# Designing a minibinder for a bacterial tRNA-specific adenosine deaminase

Our target is a bacterial tRNA-specific adenosine deaminase.

Here is the target sequence: MRSDFDEKFMRHALSLADKAESLGEIPVGAVLVDSEGNILGEGWNFSITENDPTAHAEIVALRNAAKKVQNYRLLNTTLYVTLEPCTMCAGAILHSRIQRLVFGASDYKTGAVGSRFHFLMIIK

And here is the binder we start from: DEDDFLAEYVLKAKLSNGKEVYARMRIFEHKNGIFYVIDFYGEDDDESVYYKQKLLYIFLSLIQ

A model of the two together, with the target as the first chain:
């Protein structure tokens, strides 16, 4: 697996996070990619827009990919997400049977109170 | 550089039927940031998925 593929798709996920922010959502983006580099599903945070507390970027990307391929098992794929997955999303991720998970580090002092987000792939 | 990771962790779980699952987390540093890559290995039946989830939870707890 080449690291420049990972950088490319993390940058794509960051652009989706920017879209979420422009819509008043938490700036998290995700993209699911097959072994050939084709994007199967994209997602950004939709919780406020959809009044859906489970509509995190990862969940949206997985749902969109599963609908596109008409299979909930997303074998031999990589999920790129701009932020460390929460417990709910970690569960959903493995239910989808993805092979690889790539995410940026988060530098939180506290996990229980409002946290700032760090996108380690945000570079000039 | 793909081969220059900061750290590598491998966790394994043995299933009741003798099958194994494992996961490998590699931590990368570029001049622009740190990211994590987790690969999952083993079958994709329900029991295997359950144990892969446990391995993922362990990796996420190590990052905190």
């Amino acid at each position: 697996m080449r690291s420049d593929f990972d950088e490319k798709f993390m940058r794509h996920a960051l652009s989706l996070a920017d879209k979420a922010e422009s819509l008043g959502e938490i700036p998290v983006g995700a993209v699911l990619v097959d072994s050939e580099g084709n994007i199967l599903g994209e997602g950004w945070n939709f919780s406020i827009t959809e009044n859906d507390p489970t509509a995190h970027a990862e969940i949206v990307a997985l749902r969109n990919a599963a609908k596109k391929v008409q299979n909930y098992r997303l074998l031999n794929t990589t999920l790129y997400v701009t932020l460390e997955p929460c417990t709910m999303c970690a569960g959903a991720i493995l239910h989808s049977r993805i092979q690889r998970l790539v995410f940026g580090a988060s530098d939180y002092k506290t996990g229980a109170v409002g946290s700032r987000f760090h996108f380690l792939m945000i570079i000039k | 550089d793909e081969d220059d990771f900061l750290a590598e962790y491998v966790l394994k779980a043995k299933l009741s039927n003798g099958k194994e699952v494992y996961a490998r987390m590699r931590i990368f540093e570029h001049k622009n940031g740190i990211f994590y890559v987790i690969d999952f290995y083993g079958e994709d039946d329900d029991e295997s998925v359950y144990y892969k989830q446990k391995l993922l939870y362990i990796f996420l707890s190590l990052i905190q």

Every structure and binding effect we discuss is computed rather than measured, so any could be mistaken.

## 1. Glu2Asp

We begin with Glu2Asp, near the binder's amino terminus, and it is predicted to be tolerated. The glutamate rests against target Met1 and hydrogen-bonds to the backbone of target Arg2. The shorter aspartate holds no lasting contact, and the binder shifts, so those interactions seem dispensable. The starting design remains our baseline, the design to beat.

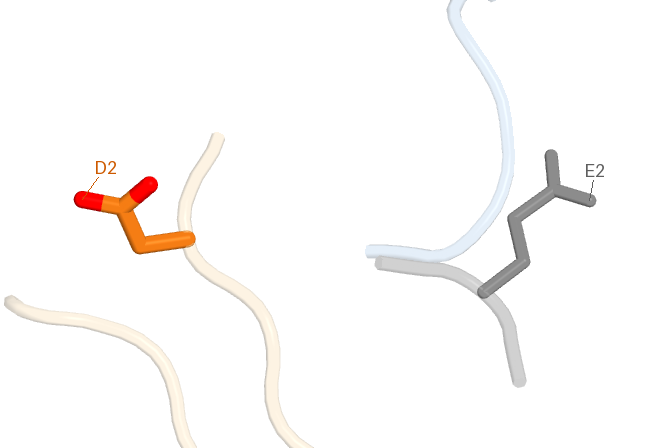
Glu2Asp, with the old side chain gray and the new one orange; target residues, blue in these close-ups, are too distant to appear here. Dashes in these pictures mark polar contacts in a single prediction; only those that persist from model to model count as bonds in the text.

## 2. Phe35Met and Phe40Trp

Now take Phe35Met with Phe40Trp: the modelled interface deteriorates. Both sit on the binder's third strand, which pairs with a target strand through backbone hydrogen bonds. Met35 keeps target Val102 and adds Asp6 and Met10, while Trp40 spreads from target Leu94 onto Gln99, Arg100 and Leu101.

But the binder moves. Its Asp39 loses a salt bridge to target Arg100, and its Asp44 gives up contacts with target Leu75 and Arg97. Perhaps the larger ring disturbs the fit, though we cannot separate the two mutations. We keep neither.

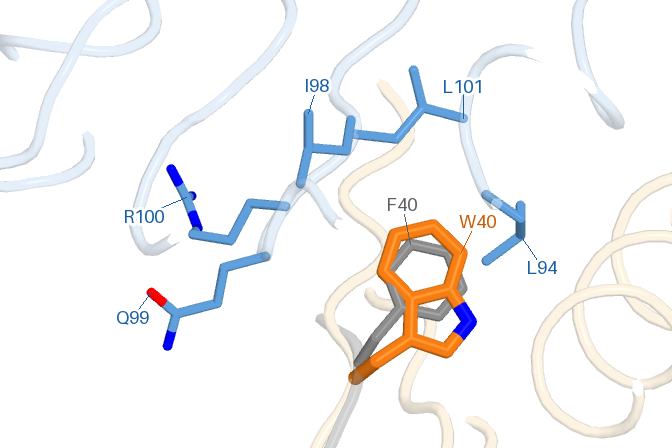
Phe40Trp among target Leu94, Ile98, Gln99, Arg100 and Leu101.

## 3. Phe5Tyr and Tyr57Leu

Our next candidate combines Phe5Tyr and Tyr57Leu, and it is predicted to boost binding. Binder position 5, in a loop, has no stable target contact with either ring. On the binder's helix, Leu57 lies against target Thr87 and Ala90, as the tyrosine does.

The pose adjusts: binder His30 gains a hydrogen bond to target Glu7, and binder Gln53 trades its hydrogen bond to target Gly91 for packing. A compact leucine may let the two helices settle together better, but that is an inference from a double mutation. Both changes enter the baseline.

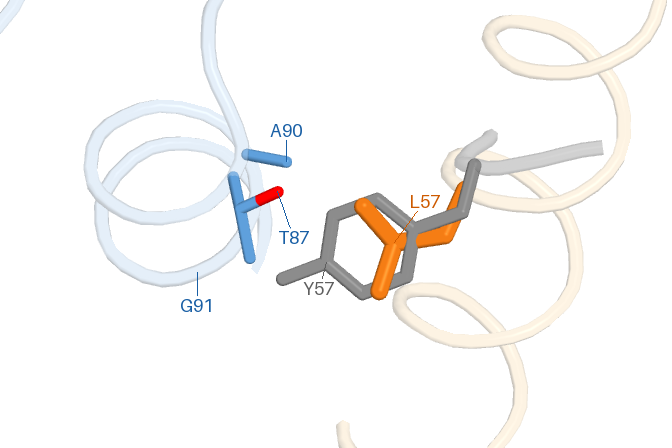
Tyr57Leu facing target Thr87, Ala90 and Gly91.

## 4. Phe28Tyr

With Phe28Tyr, the prediction is essentially unchanged. This position on the binder's second strand does not consistently reach the target, with or without the hydroxyl. Elsewhere, binder Asp39 gains packing against target Arg100, and binder Arg26 no longer lies close to that like charge. Neither yields a clear benefit, so the baseline stands.

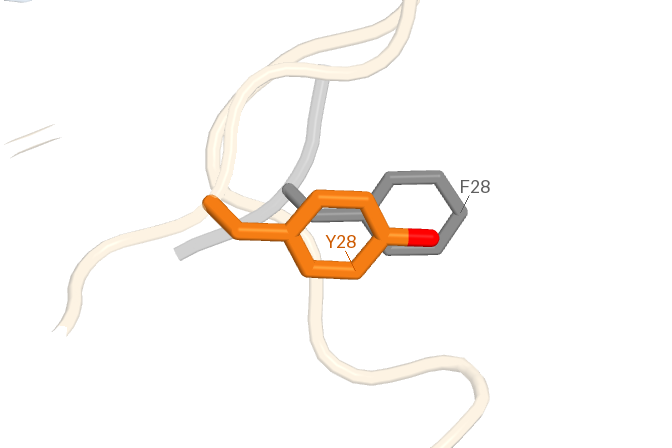
Phe28Tyr, with no target residue near enough to show.

## 5. Leu56Ala

What about Leu56Ala? It is predicted to be severely damaging. From the binder's helix, leucine reaches target Ala90, Leu94 and Leu101, a hydrophobic patch spanning a helix and a strand. Alanine's methyl group only grazes Leu94.

The binder shifts, its His30 loses the bond to target Glu7, and its Leu57 leaves target Ala90. New hydrogen bonds form with target Gly91 and Glu84, but they apparently cannot replace the lost nonpolar packing. We keep the leucine.

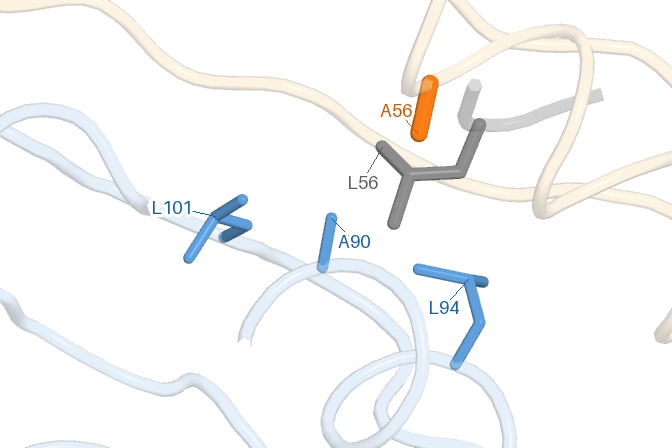
Leu56Ala with target Ala90, Leu94 and Leu101.

## 6. Phe35Tyr

Back on the third strand, Phe35Tyr is computed to be neutral. The ring still lies against target Val102 and now also reaches target Tyr108. There seems to be room for the hydroxyl, but notice that an extra contact need not make a better design. Phe35 stays.

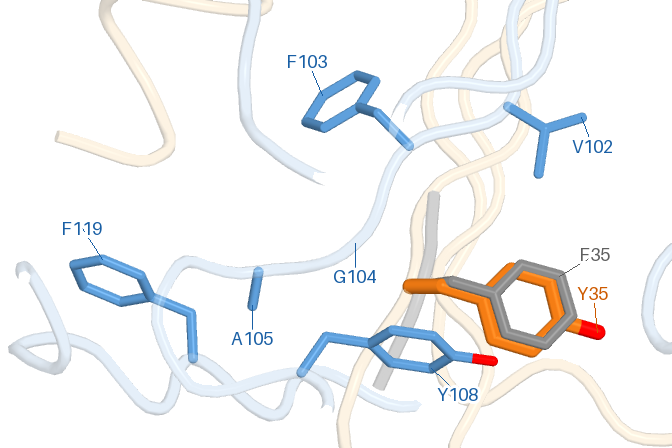
Phe35Tyr near target Val102, Phe103, Ala105, Tyr108 and Phe119.

## 7. Asn32Arg

Asn32Arg leaves us about level with the baseline. In this binder loop, asparagine only brushes target Ile122, whereas the longer arginine leans on target Leu14. Meanwhile, binder His30 loses its hydrogen bond to target Glu7. The two effects may cancel, or both may be minor. We do not carry the mutation forward.

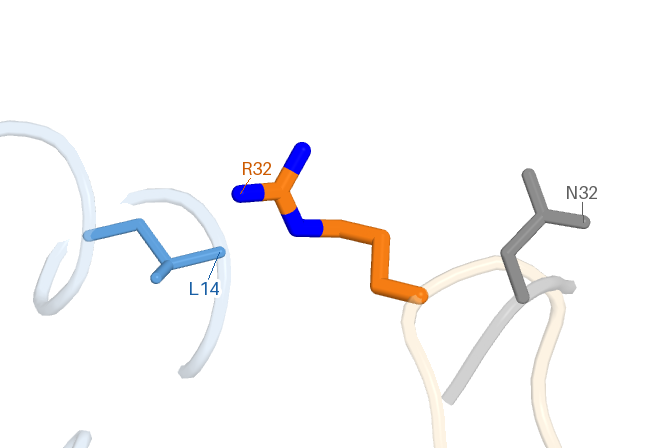
Asn32Arg beside target Leu14.

## 8. Ile38Met and Phe40Met

Next come Ile38Met and Phe40Met, which together are predicted to diminish binding sharply. The strand's backbone hydrogen bonds to target Leu101 and Gln99 survive, and Met38 still touches target Phe103. Met40, however, lacks the phenylalanine's contact with target Leu94. The binder's helix also loses packing, Leu56 against target Leu101 and Leu57 against target Ala90.

Flexible methionines may support this hydrophobic cluster less well than a branched side chain and a rigid ring do. Strand pairing alone is apparently not enough, and we drop the pair.

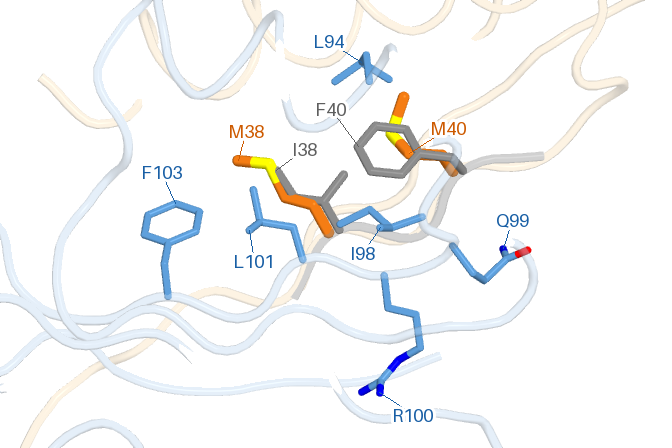
Ile38Met and Phe40Met with target Leu94, Gln99, Leu101, Phe103 and their neighbours.

## 9. Ile38Tyr and Asp44Tyr

The candidate carrying Ile38Tyr and Asp44Tyr is far inferior by the score. Tyr38 keeps its backbone pairing, but its side chain meets target Leu101 instead of Phe103. In the following binder loop, Tyr44 retains target Arg97, exchanges Leu75 for Leu94 and Ile98, and hydrogen-bonds to the Ile98 backbone. Binder Phe40 gains contacts too.

With so much added, the contacts do not readily explain the result. Crowding or the lost Phe103 contact might contribute. We adopt neither mutation.

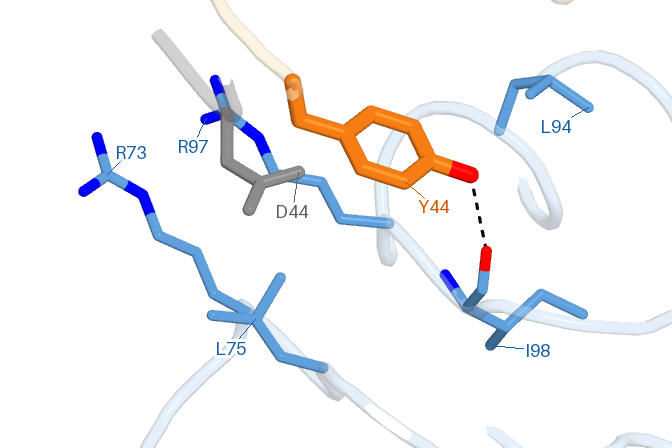
Asp44Tyr amid target Arg73, Leu75, Leu94, Arg97 and Ile98.

## 10. Asp45Gly and Asp46Glu

Where that loop enters the helix, Asp45Gly and Asp46Glu are predicted to be tolerated. Binder position 45 scarcely meets target Arg97 in either form, and Glu46 preserves the salt bridge to it. Binder Asp44 swaps its packing and backbone hydrogen bond with Arg97 for salt bridges to target Arg73 and Arg97. This basic patch still has acidic partners, which may be why little changes. The baseline holds.

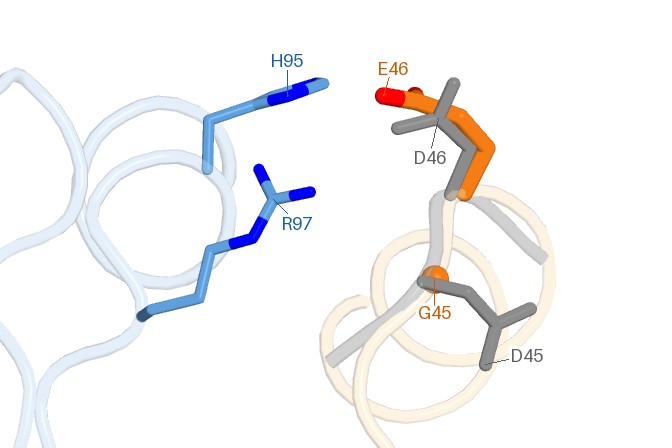
Asp45Gly and Asp46Glu near target His95 and Arg97.

## 11. Glu2Asn and Lys31Phe

Two loop mutations, Glu2Asn and Lys31Phe, make no appreciable difference to predicted binding. Binder position 2 stays at the fringe, skimming target Ser3 instead of Arg2. Lys31 has no regular partner, while Phe31 settles against target Glu7, Arg11 and Leu14. Binder His30 again loses its bond to Glu7, much as we see with Asn32Arg. We leave both mutations behind.

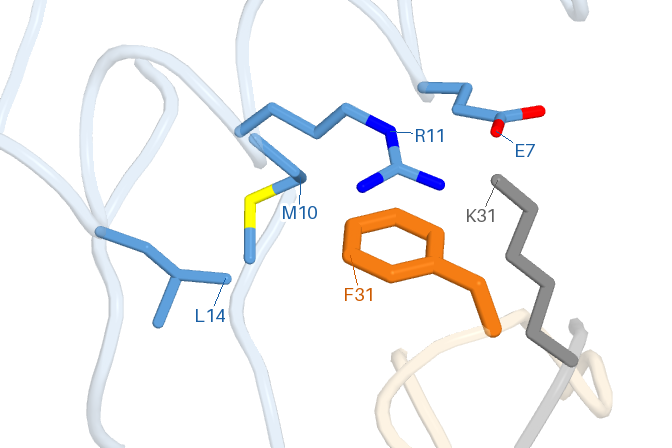
Lys31Phe alongside target Glu7, Met10, Arg11 and Leu14.

## 12. Tyr36Leu and Lys52Tyr

When we combine Tyr36Leu with Lys52Tyr, the modelled interface deteriorates badly. Yet Leu36 keeps both the backbone bond and the packing with target Phe103, and Tyr52, on the helix, touches target Leu94 just as lysine does. Binder Leu57 loses target Ala90, while new contacts appear with target Leu101, Tyr108 and Gly114.

These contacts offer no clear account of so large a decline, and either mutation could be responsible. We retain Tyr36 and Lys52.

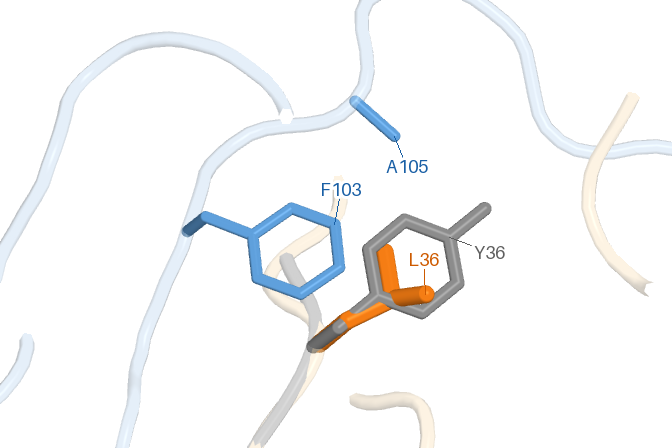
Tyr36Leu with target Phe103 and Ala105.

## 13. Asp46Ser and Leu56Lys

Asp46Ser together with Leu56Lys is computed to be strongly unfavorable. This binder cannot be placed reliably on the target, so we can reason only from the baseline. Serine removes the charge that pairs with target Arg97, and lysine brings a charge to the nonpolar patch of target Ala90, Leu94 and Leu101.

Burying an unpaired charge is usually costly, and Leu56Ala tells us this position is sensitive, but the lost salt bridge may matter too. We discard the candidate.

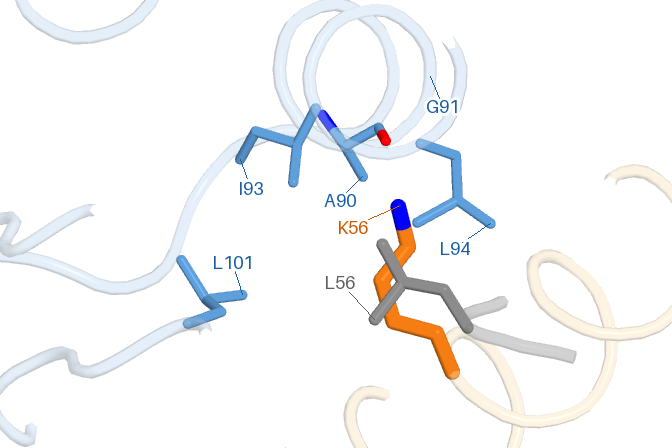
Leu56Lys with target Ala90, Gly91, Ile93, Leu94 and Leu101.

## 14. Asp39Glu

Now a small step, Asp39Glu, which comes out roughly even with the baseline. On the third strand, aspartate forms a salt bridge with target Arg100. In a shifted pose, the longer glutamate instead lies along that arginine and hydrogen-bonds to target Gln99, while binder Arg26 is no longer near Arg100. The two arrangements seem comparable, and we stay with aspartate.

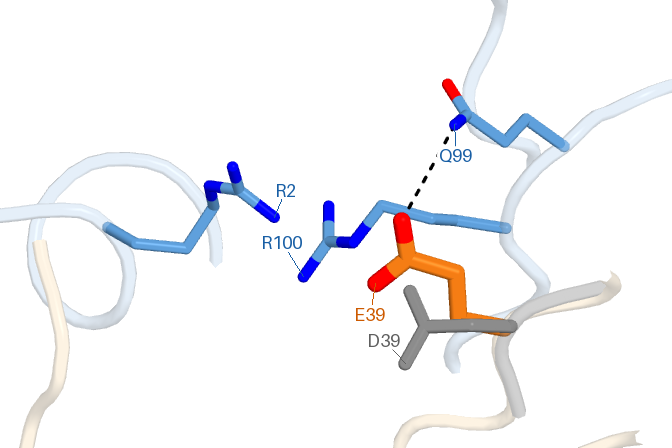
Asp39Glu near target Arg2, Gln99 and Arg100.

## 15. Tyr36Lys and Ile38Phe

On the same strand, Tyr36Lys and Ile38Phe are predicted to diminish binding. Both positions keep their backbone hydrogen bonds and still touch target Phe103. The binder shifts, and its Phe38 and Phe40 each gain packing with target Leu101.

So lost contacts are not an obvious explanation. Lysine may cover Phe103 less well than a ring does, or phenylalanine may be too bulky at position 38. The baseline is unchanged.

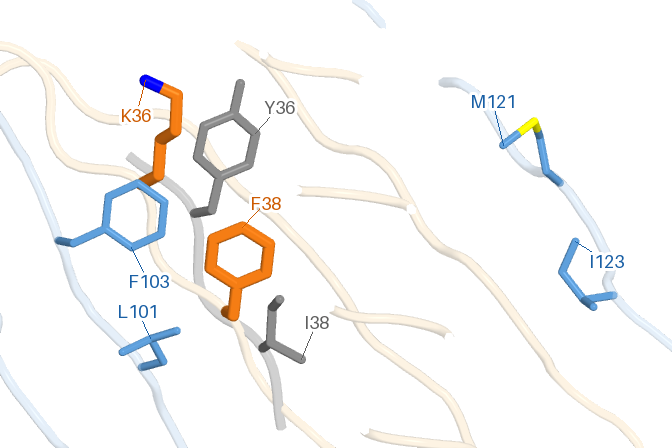
Tyr36Lys and Ile38Phe with target Leu101, Phe103, Met121 and Ile123.

## 16. Asp39Leu

Asp39Leu removes a charge altogether, and it is predicted to be tolerated. The salt bridge disappears, and leucine rests against target Gln99 and Arg100. As the pose shifts, binder Asp3 reaches target Met1 and Ser3, binder Ile38 meets target Leu101, and binder Arg26 moves clear of Arg100. Taken with Asp39Glu, this suggests that the salt bridge is replaceable. With nothing gained, Asp39 remains.

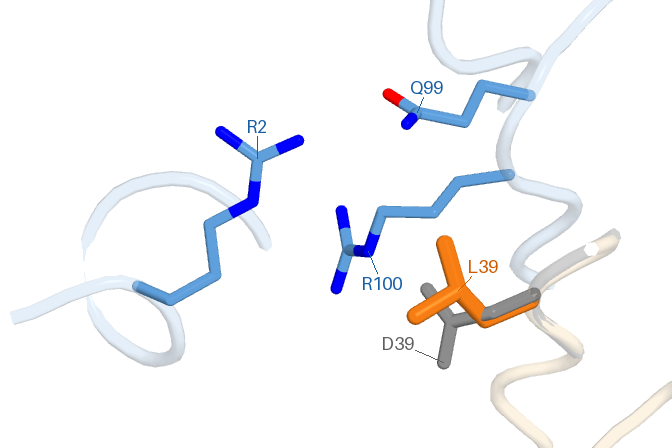
Asp39Leu beside target Arg2, Gln99 and Arg100.

## 17. Gln53Ile

We return to the helix with Gln53Ile, and the modelled interface improves. Both side chains lie against target Gly91 and Leu94. Recall that in this baseline the glutamine no longer hydrogen-bonds to the Gly91 backbone. Isoleucine plausibly suits that largely nonpolar surface better than a polar amide does.

Binder Gln64 also gains a hydrogen bond to target Glu84. Binder Leu57 loses target Ala90, so that loss, which we see in several damaging candidates, need not be harmful in itself. Ile53 joins the baseline.

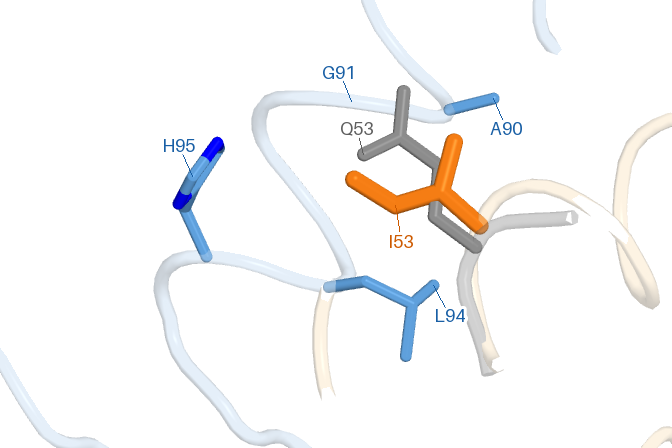
Gln53Ile facing target Ala90, Gly91, Leu94 and His95.

## 18. Ile38Val and Tyr50Glu

Against this new baseline, Ile38Val with Tyr50Glu is computed to be neutral. Val38 keeps the backbone bond to target Leu101 but no longer reaches target Phe103. On the helix, tyrosine lies against target His95, which Glu50 hardly touches. Neither side-chain contact appears essential, so losing Phe103 is unlikely to explain the Ile38Tyr candidate by itself. Valine's strand-favoring branched shape may be enough. We keep the baseline.

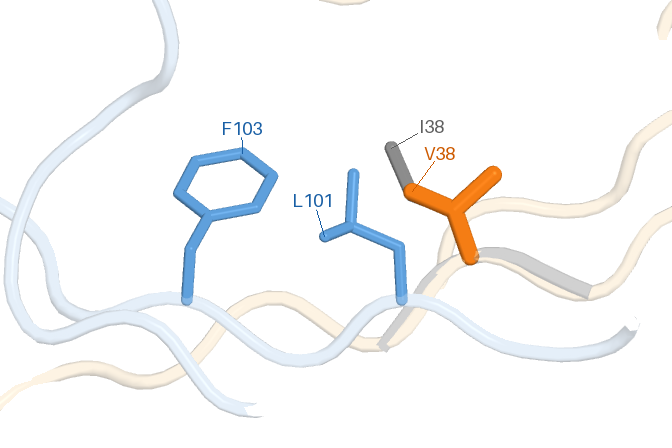
Ile38Val with target Leu101 and Phe103.

## What this target wants from a binder

Our best design is candidate 17, carrying Phe5Tyr, Gln53Ile and Tyr57Leu. It is far superior to the start by the score, and its interface is predicted with confidence.

Here is its sequence: DEDDYLAEYVLKAKLSNGKEVYARMRIFEHKNGIFYVIDFYGEDDDESVYYKIKLLLIFLSLIQ

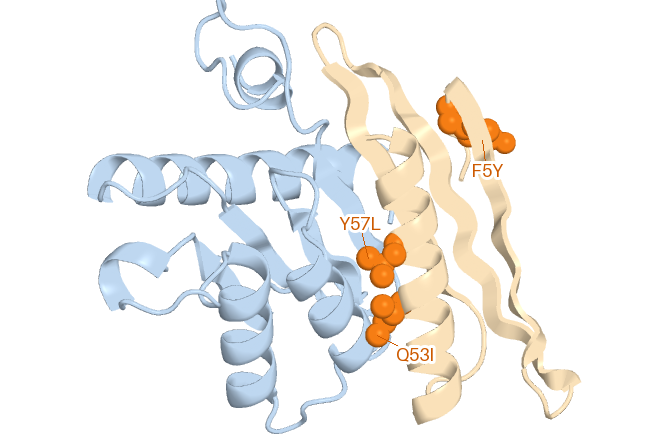
The whole final complex, with the target pale blue, the binder pale orange, and the side chains from Phe5Tyr, Gln53Ile and Tyr57Leu as orange spheres.

So what should you take away? The predictions favor a binder that pairs a strand with the target and lays a hydrophobic helix face beside it. Binder Ile34, Tyr36, Ile38 and Phe40 make backbone hydrogen bonds to target Ala105, Phe103, Leu101 and Gln99, respectively. The best-supported choices are tyrosine at 36, isoleucine or valine at 38, and phenylalanine at 40, although all that evidence comes from paired mutations.

On the helix, single mutations give us firmer ground. The predictions favor leucine at 56, covering target Ala90, Leu94 and Leu101, and nonpolar isoleucine at 53, against target Gly91 and Leu94. Binder Leu57 belongs to a favorable pair, and binder Leu60 and Ile63 extend this face to target Phe103. Near target Arg97, the better designs all keep acidic side chains at binder positions 44 and 46.

The predictions leave more freedom at binder position 39, which accepts glutamate or leucine, and at peripheral positions 2, 31 and 32. They argue against shrinking Leu56 to alanine, probably against charging it, and against the combinations that put bulkier or more flexible side chains at 36, 38 and 40. Above all, they favor matching the shape and chemistry of the target's hydrophobic patch over simply adding contacts.